# A nanobody against a polyisoprenoid-binding protein

The binder covers a patch of β-strands and adjoining loop on a polyisoprenoid-binding protein from Sphingomonadaceae. On this surface, arginines and aspartates lie beside small nonpolar side chains.

Target sequence: MALACLAGRAARASPSLRVACPIPIKAARRRLMMMLSALLAMLGGFLQPAERRYAVDPARSTVNATVGFFGIGSKTARFPRVDGAVTVGEGGVRLDVRLDAAALKASDGVTERRLKGENFFDVGRYPVVSFAGAGLKPTGPAAGTIQGNLTARGVTRPVTLEVRFSRPVAALGSGERFHVSAKTEIDRRDFGMTAYPVVVGRRVRIVIEADLQPSG

Starting nanobody sequence: QVQLVETGGGLVQPGGSLRLSCAASGFTFSSYTMGWARQVPGKGLEWVSYIFPDGYTGYQDSVKGRFTISRDNAKSTVYLQMNSLKPEDTAVYYCATLGYSSSDPSGRDSWGQGTQVTVSS

Predicted structure:
Amino acid sequence: MALACLAGRAARASPSLRVACPIPIKAARRRLMMMLSALLAMLGGFLQPAERRYAVDPARSTVNATVGFFGIGSKTARFPRVDGAVTVGEGGVRLDVRLDAAALKASDGVTERRLKGENFFDVGRYPVVSFAGAGLKPTGPAAGTIQGNLTARGVTRPVTLEVRFSRPVAALGSGERFHVSAKTEIDRRDFGMTAYPVVVGRRVRIVIEADLQPSG
Amino acid sequence: QVQLVETGGGLVQPGGSLRLSCAASGFTFSSYTMGWARQVPGKGLEWVSYIFPDGYTGYQDSVKGRFTISRDNAKSTVYLQMNSLKPEDTAVYYCATLGYSSSDPSGRDSWGQGTQVTVSS
């Protein structure tokens, strides 16, 4: 039926195959319904949000802040509770990250108590550390930088994150899960953390490992 | 116009309960970490409790198990249920935002006027 109409070259031997192929009324209605369904699906695709939002999976995401100690050692604040979102759209990539600093962990109880105290994070006054940034400047197919503001200990400073994605940047709007590795380095004195300048280093290396899931 | 309006403070005996409410307007409430801070007489301002956009809650050690923070995003309201109140909980309680959202920064650094909570015999 439809094969003969489509394969006109293969049927050169029969003049009757060059005449119009009648389409039964039932088949035409089914084709119309299937075409309408395909059109509605395509219109639904075009009408999808210009933005794609992803939420950080806190169970599979970590943030560590590491500083030098006695020149050759180090101390790490581990933030077991990470919340955040990535939004991908026409304006580029937006990133929000929030950490419960009052829940931070360290290698031992004395270090942990000092990090939570007034000489460091001062979590009684500043329990939340946050970053808000926008605009991805690509440095490779799955890498780039995001500029934003880090707020810690009540002080907000501009910070640039170096980011790497488990998927190409061009694919970040697909709605599939991905992983982000981000890093930056800050001077803790810029946030008012000036204690122990001989024993504790100035530079703090921050590493973020975040799993992202579609959220809307 | 960003606004945070606290209600529910008052005088209560030790062991009693109060529920504070904070009605928010003028910003995207559901994208903000919200919290309660307090100013104890003669001391500085301290955070009491906070609640992240995804519902995660944090508490100061001295109030854990006695206070419960919650939020209703449909009503743009955050609550603090305060049970087993002690005289040391006497303070002005403020509703506030912590940090901000990159999609709507207008709510950054927003504070209410405060509500007095007094716990005394």

Numbering is sequential along each chain rather than by an antibody scheme. All structures and binding effects here are computed predictions, not measurements.

At the start, the binder's CDR2 covers the target's charged R81, D83, R98 and D100 and nonpolar L99, P127 and V128. CDR3 extends to target D96, A132 and N149, while framework residue W47 hydrogen-bonds to the target's loop backbone at G124 and R125. Each mutant is made from the running best, initially the starting design.

## 1. S102→T

Binder S102, in CDR3, forms hydrogen bonds with target D96, including one involving backbone. Judged against the running best, S102→T confers diminished predicted binding.

The mutant has no reliable bound model. Threonine keeps the hydroxyl, but its added methyl may disturb the geometry of those bonds.

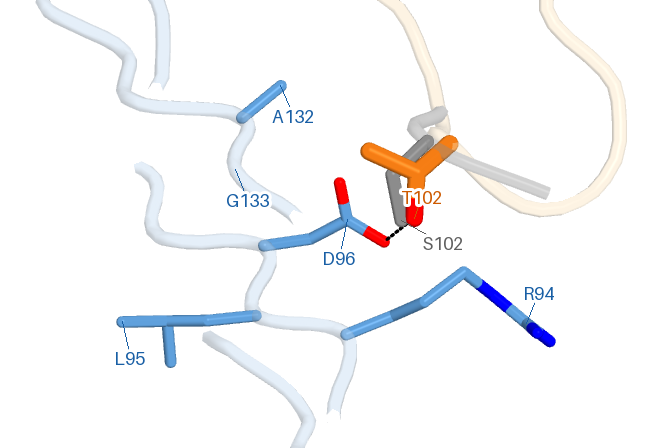
S102→T is shown with the old side chain in gray, the new in orange, and target R94, L95, D96, A132 and G133 in blue. Dashes in these pictures mark polar contacts in a single prediction; only those that persist from model to model count as bonds in the text.

## 2. Y56→L

Binder Y56, in CDR2, rests against target R81 and D100 and hydrogen-bonds to D100. What is modeled here is Y56→L, and it appears to impair binding severely.

The new contacts are uncertain. Leucine has neither a hydroxyl for the aspartate nor a flat ring for the arginine, and either loss could matter.

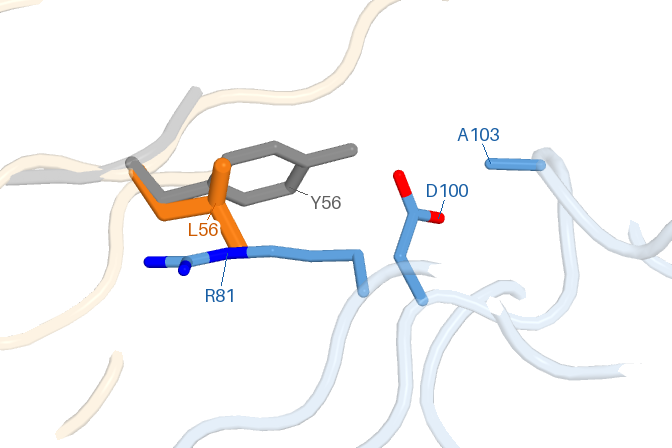
Y56→L is laid onto the earlier design's pose, beside target R81, D100 and A103.

## 3. P53→E

Binder P53, in CDR2, lies against target R98. If P53→E were made, binding would probably be badly compromised.

Glutamate could in principle pair with the arginine, but no convincing complex emerges. Proline's rigidity may shape the loop, and a new acid could also be repelled by target D83.

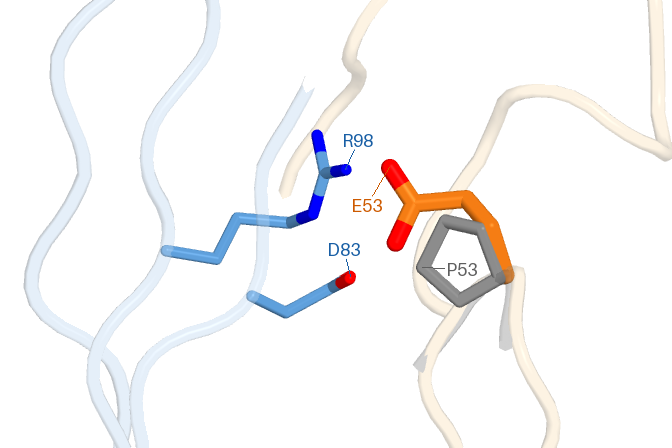
P53→E is overlaid on the earlier pose, with target D83 and R98.

## 4. G58→A

Binder G58, in CDR2, makes no consistent contact with the target. As far as predicted binding goes, G58→A is highly detrimental.

The mutant cannot be placed with confidence, and contacts do not explain the loss. Glycine may permit a backbone shape or close fit that even a methyl disrupts.

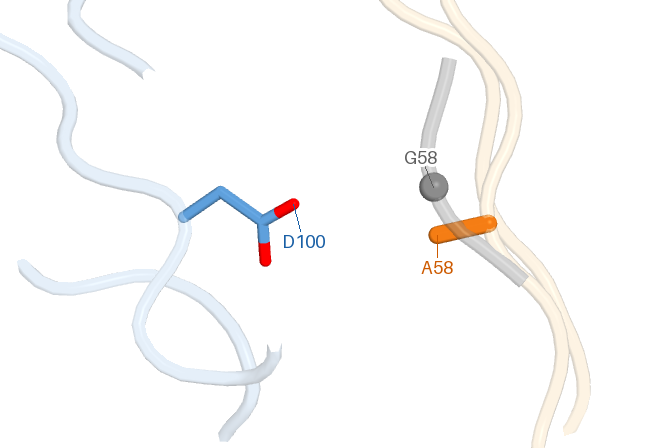
G58→A is shown with target D100.

## 5. S101→H

Binder S101, in CDR3, only grazes target D96. Here's what S101→H does to this binder: it lowers predicted affinity.

How the mutant would sit is unclear. An imidazole ring may need more room than this part of the loop offers.

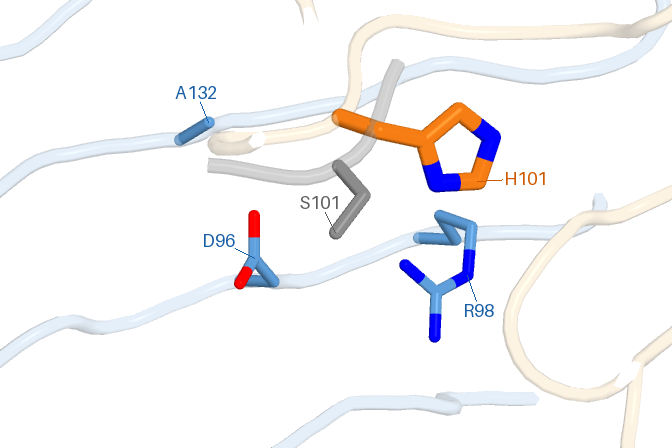
S101→H is shown with target D96, R98 and A132.

## 6. F52→D

Binder F52, in CDR2, nestles among target D83, R98, L99, D100 and V128. Judged against the running best, F52→D confers greatly diminished binding in the prediction.

No dependable arrangement is found. The likely cost is twofold: broad ring packing disappears, and a negative charge arrives near the target's aspartates.

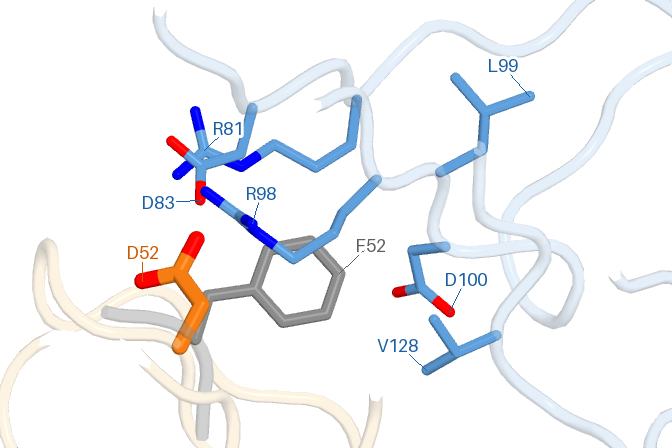
F52→D is superimposed on the earlier pose, among target R81, D83, R98, L99, D100 and V128.

## 7. S102→D

Binder S102 is the hydrogen-bonding partner of target D96. The change modeled in this case is S102→D, and it appears to impair binding sharply.

The bound geometry is unresolved. Aspartate cannot normally donate a hydrogen bond as serine's hydroxyl does, and it probably repels D96.

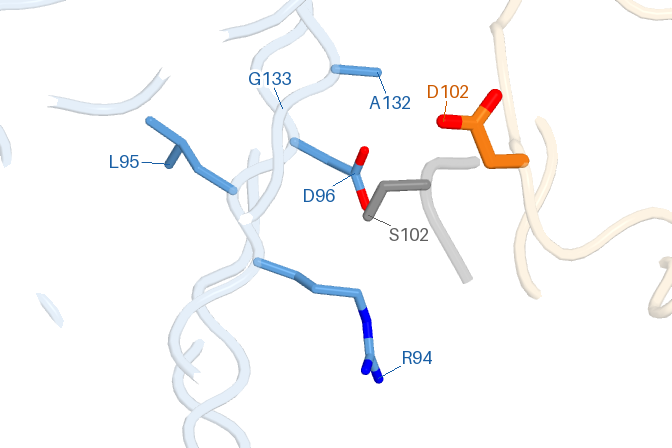
S102→D is laid onto the earlier pose, near target R94, L95, D96, A132 and G133.

## 8. Y50→F

Binder Y50, in CDR2, hydrogen-bonds to target D100 and presses against D100, P127 and V128. If Y50→F were made, binding would probably be greatly improved. This mutant becomes the running best.

F50 keeps the same packing partners without the hydrogen bond, and binder S102 gains contact with target R94. The ring seems to be what this partly nonpolar patch rewards. Burying a polar group means stripping away its water, a cost that the bond to D100 may not repay.

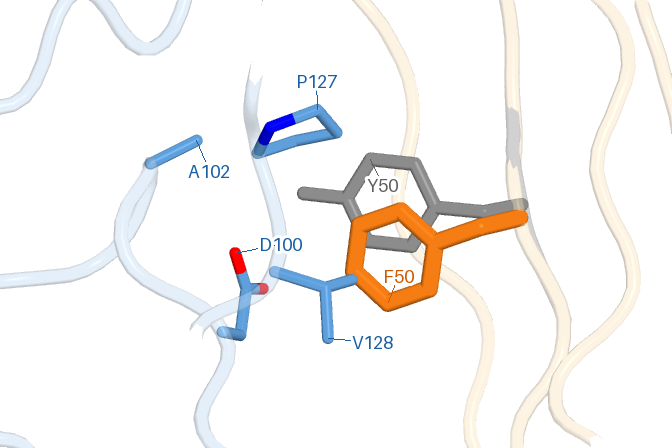
Y50→F is shown with target D100, A102, P127 and V128.

## 9. F52→Y

With F50 carried forward, binder F52 still contacts target D83, R98, L99, D100 and V128. As far as binding goes, F52→Y is predicted to be strongly detrimental.

There is no trustworthy model of the new interface. Since only a hydroxyl is added, the site may lack room at the ring's tip or bury that group without a suitable partner.

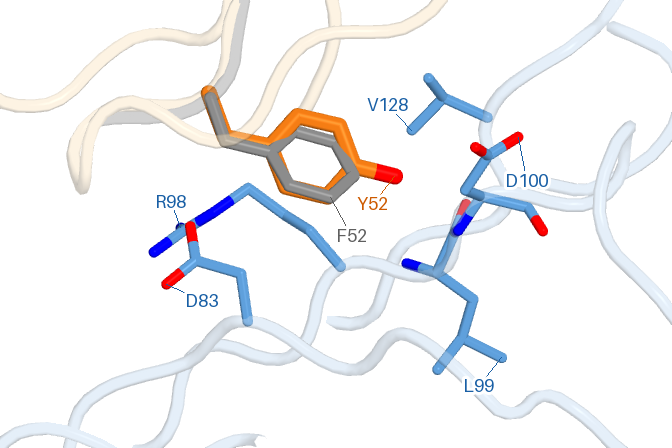
F52→Y is overlaid on the earlier pose, among target D83, R98, L99, D100 and V128.

## 10. P53→W

Binder P53 leans on target R98. Here's what P53→W does: it lowers predicted affinity steeply.

W53 keeps that contact and reaches target G84 and A85, while binder S31 and T33 gain hydrogen bonds to R98. These added contacts do not explain the loss. As with glutamate, removing proline may cost the loop its preferred shape.

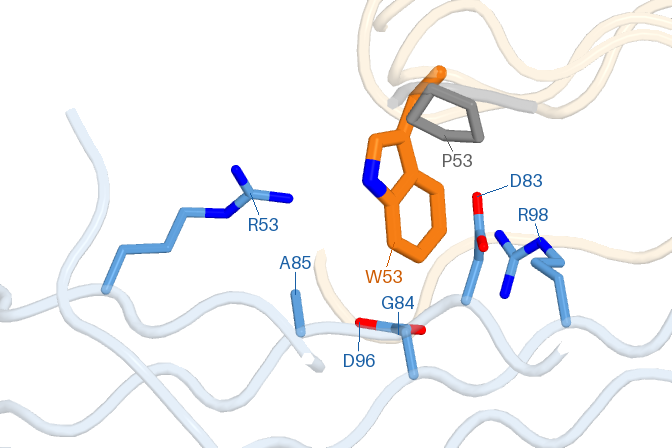
P53→W is shown with target R53, D83, G84, A85, D96 and R98.

## 11. L98→K

In the running best, binder L98 of CDR3 just brushes target V128. Judged against that design, L98→K confers much weaker predicted binding.

The mutant's placement is uncertain. Lysine may bring a charge into a sheltered, nonpolar spot where it cannot be paired or hydrated.

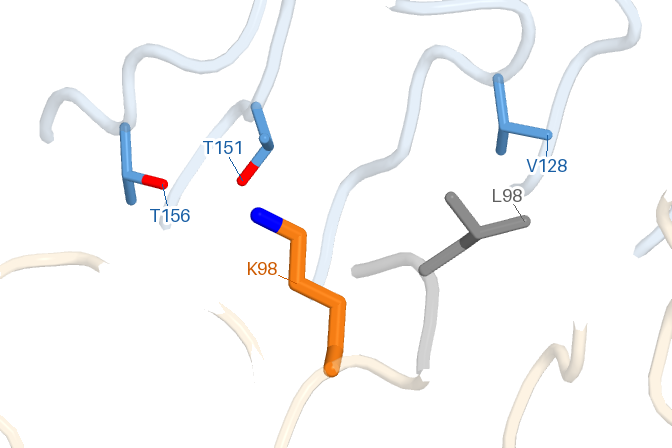
L98→K is superimposed on the earlier pose, with target V128, T151 and T156.

## 12. T33→Y

Binder T33, in CDR1, makes only glancing contact with target R98 and V128. When T33→Y is modeled, it appears to impair binding severely.

No clear binding mode results. Light contact need not mean spare room, and the large ring may crowd the target or neighboring binder residues.

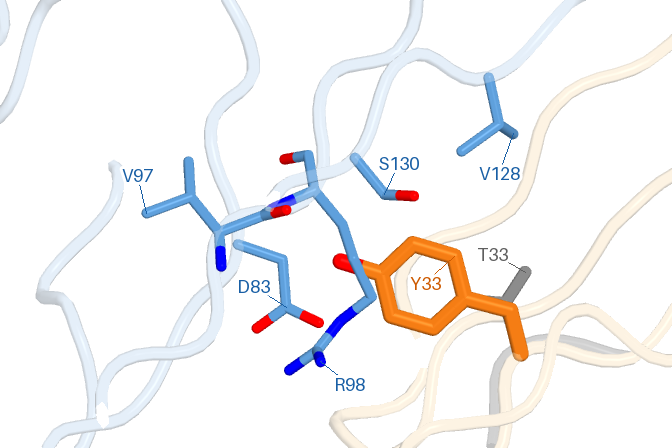
T33→Y is laid onto the earlier pose, near target D83, V97, R98, V128 and S130.

## 13. F50→W

Binder F50 sits against target D100, P127 and V128. If F50→W were made, binding would probably be heavily compromised.

W50 retains those partners, adds target A102 and hydrogen-bonds to D100. Tyrosine and tryptophan thus both bond to D100, yet both trail phenylalanine, suggesting that a smaller, wholly nonpolar ring fits better.

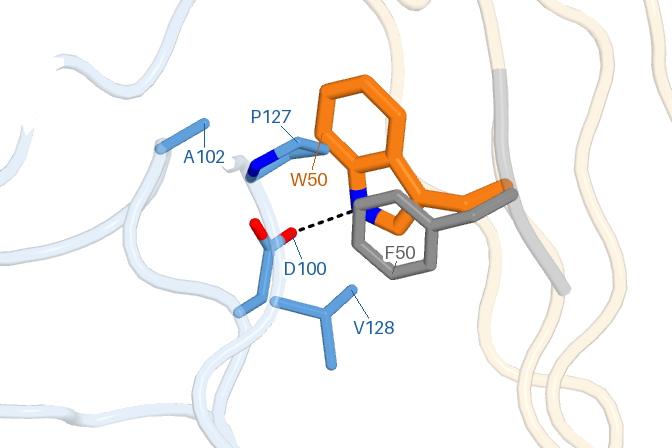
F50→W is shown with target D100, A102, P127 and V128.

## 14. S101→T

Binder S101 now lightly contacts target D96 and A132. As far as predicted binding goes, S101→T is detrimental.

T101 keeps the same faint contacts, but neighboring S102 loses its packing against target A132. Together with the histidine result, this suggests that extra bulk here nudges CDR3 out of place.

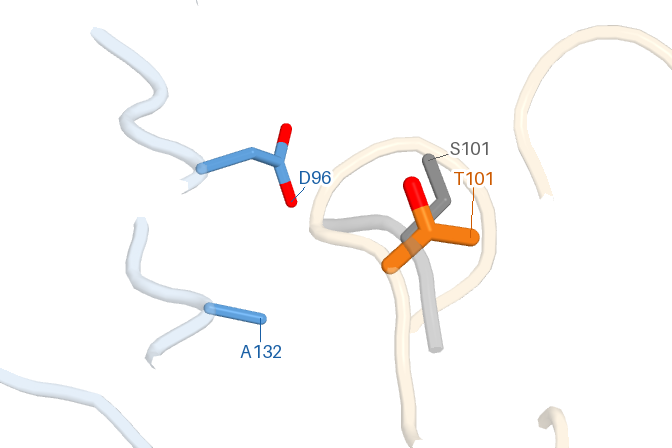
S101→T is shown with target D96 and A132.

## 15. D54→S

Binder D54, in CDR2, forms a salt bridge with target R81 and lies against the similarly negative target D83. Here's what D54→S does: it raises predicted affinity. The change joins F50 in the running best.

S54 gives up the salt bridge and hydrogen-bonds to D83. Turning a repulsive neighbor into a partner plausibly outweighs the lost ion pair.

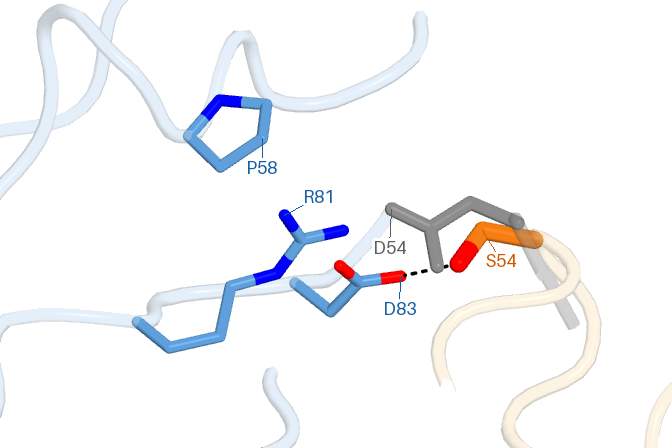
D54→S is shown with target P58, R81 and D83.

## 16. F52→D

With S54 in place, binder F52 touches target D83, R98, L99 and V128. Judged against this running best, F52→D confers greatly diminished predicted binding.

Again the complex is poorly defined. Removing the nearby binder acid does not make aspartate acceptable, presumably because the ring is still missing and the target's acids remain.

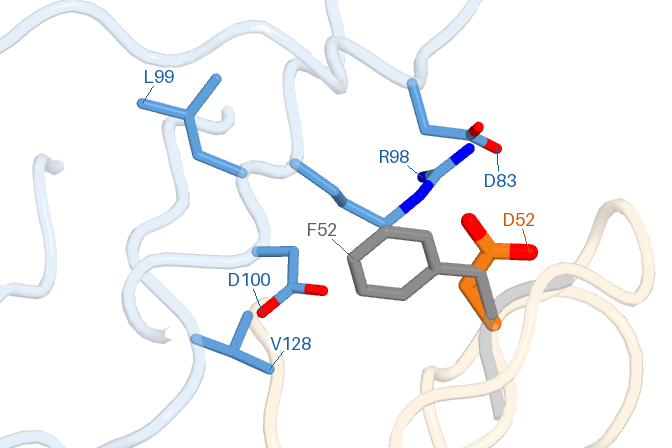
F52→D is overlaid on the earlier pose, among target D83, R98, L99, D100 and V128.

## 17. F52→L

The ring of binder F52 spans target D83, R98, L99 and V128. What is modeled here is F52→L, and it appears to impair binding greatly.

Leucine's contacts cannot be assigned reliably. Hydrophobicity alone seems insufficient: with aspartate and tyrosine also disfavored, the site probably needs phenylalanine's flat shape and nonpolar tip.

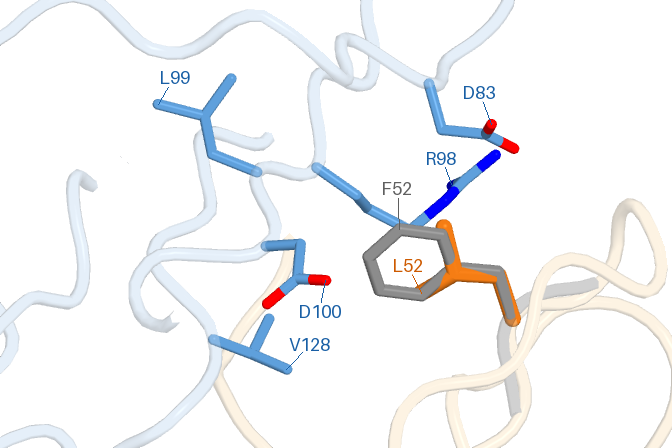
F52→L is laid onto the earlier pose, among target D83, R98, L99, D100 and V128.

## What this target wants from a binder

The best design overall is Y50→F/D54→S, predicted to bind far better than the start, with a confidently modeled interface.

Final sequence: QVQLVETGGGLVQPGGSLRLSCAASGFTFSSYTMGWARQVPGKGLEWVSFIFPSGYTGYQDSVKGRFTISRDNAKSTVYLQMNSLKPEDTAVYYCATLGYSSSDPSGRDSWGQGTQVTVSS

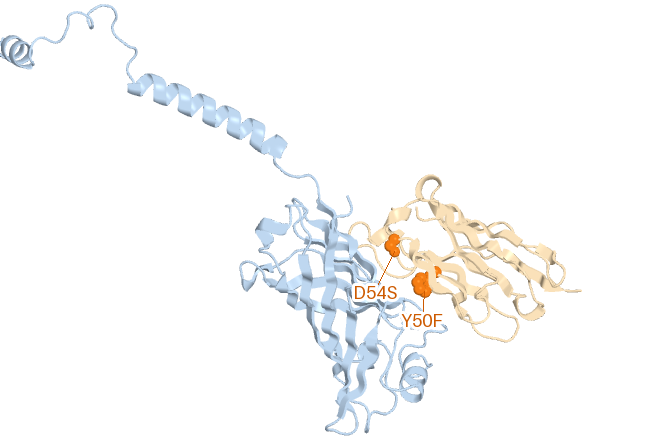
The final complex shows the target in pale blue and the binder in pale orange, with the side chains of Y50→F/D54→S as orange spheres.

The predictions favor an interface built around the binder's CDR2 rings: phenylalanine at 50 over target P127 and V128, phenylalanine at 52 against target R98, L99 and V128, and tyrosine at 56 bonding to target D100. Beside the target's aspartates they favor small, neutral hydrogen-bond donors, with binder S54 facing D83 and binder S102 facing D96. Binder W47 holds the target's loop, while binder Y100 and S103 extend the CDR3 contact, though no mutant tests these positions.

The predictions also favor keeping the binder's rigid P53, nonpolar L98 and small T33, G58 and S101, even where contact is light or absent. They argue against acids at binder positions 52, 53, 54 and 102, a positive charge at 98, and larger or more polar rings at 50 and 52. On this surface, they reward a close fit without charge conflict more than added contacts.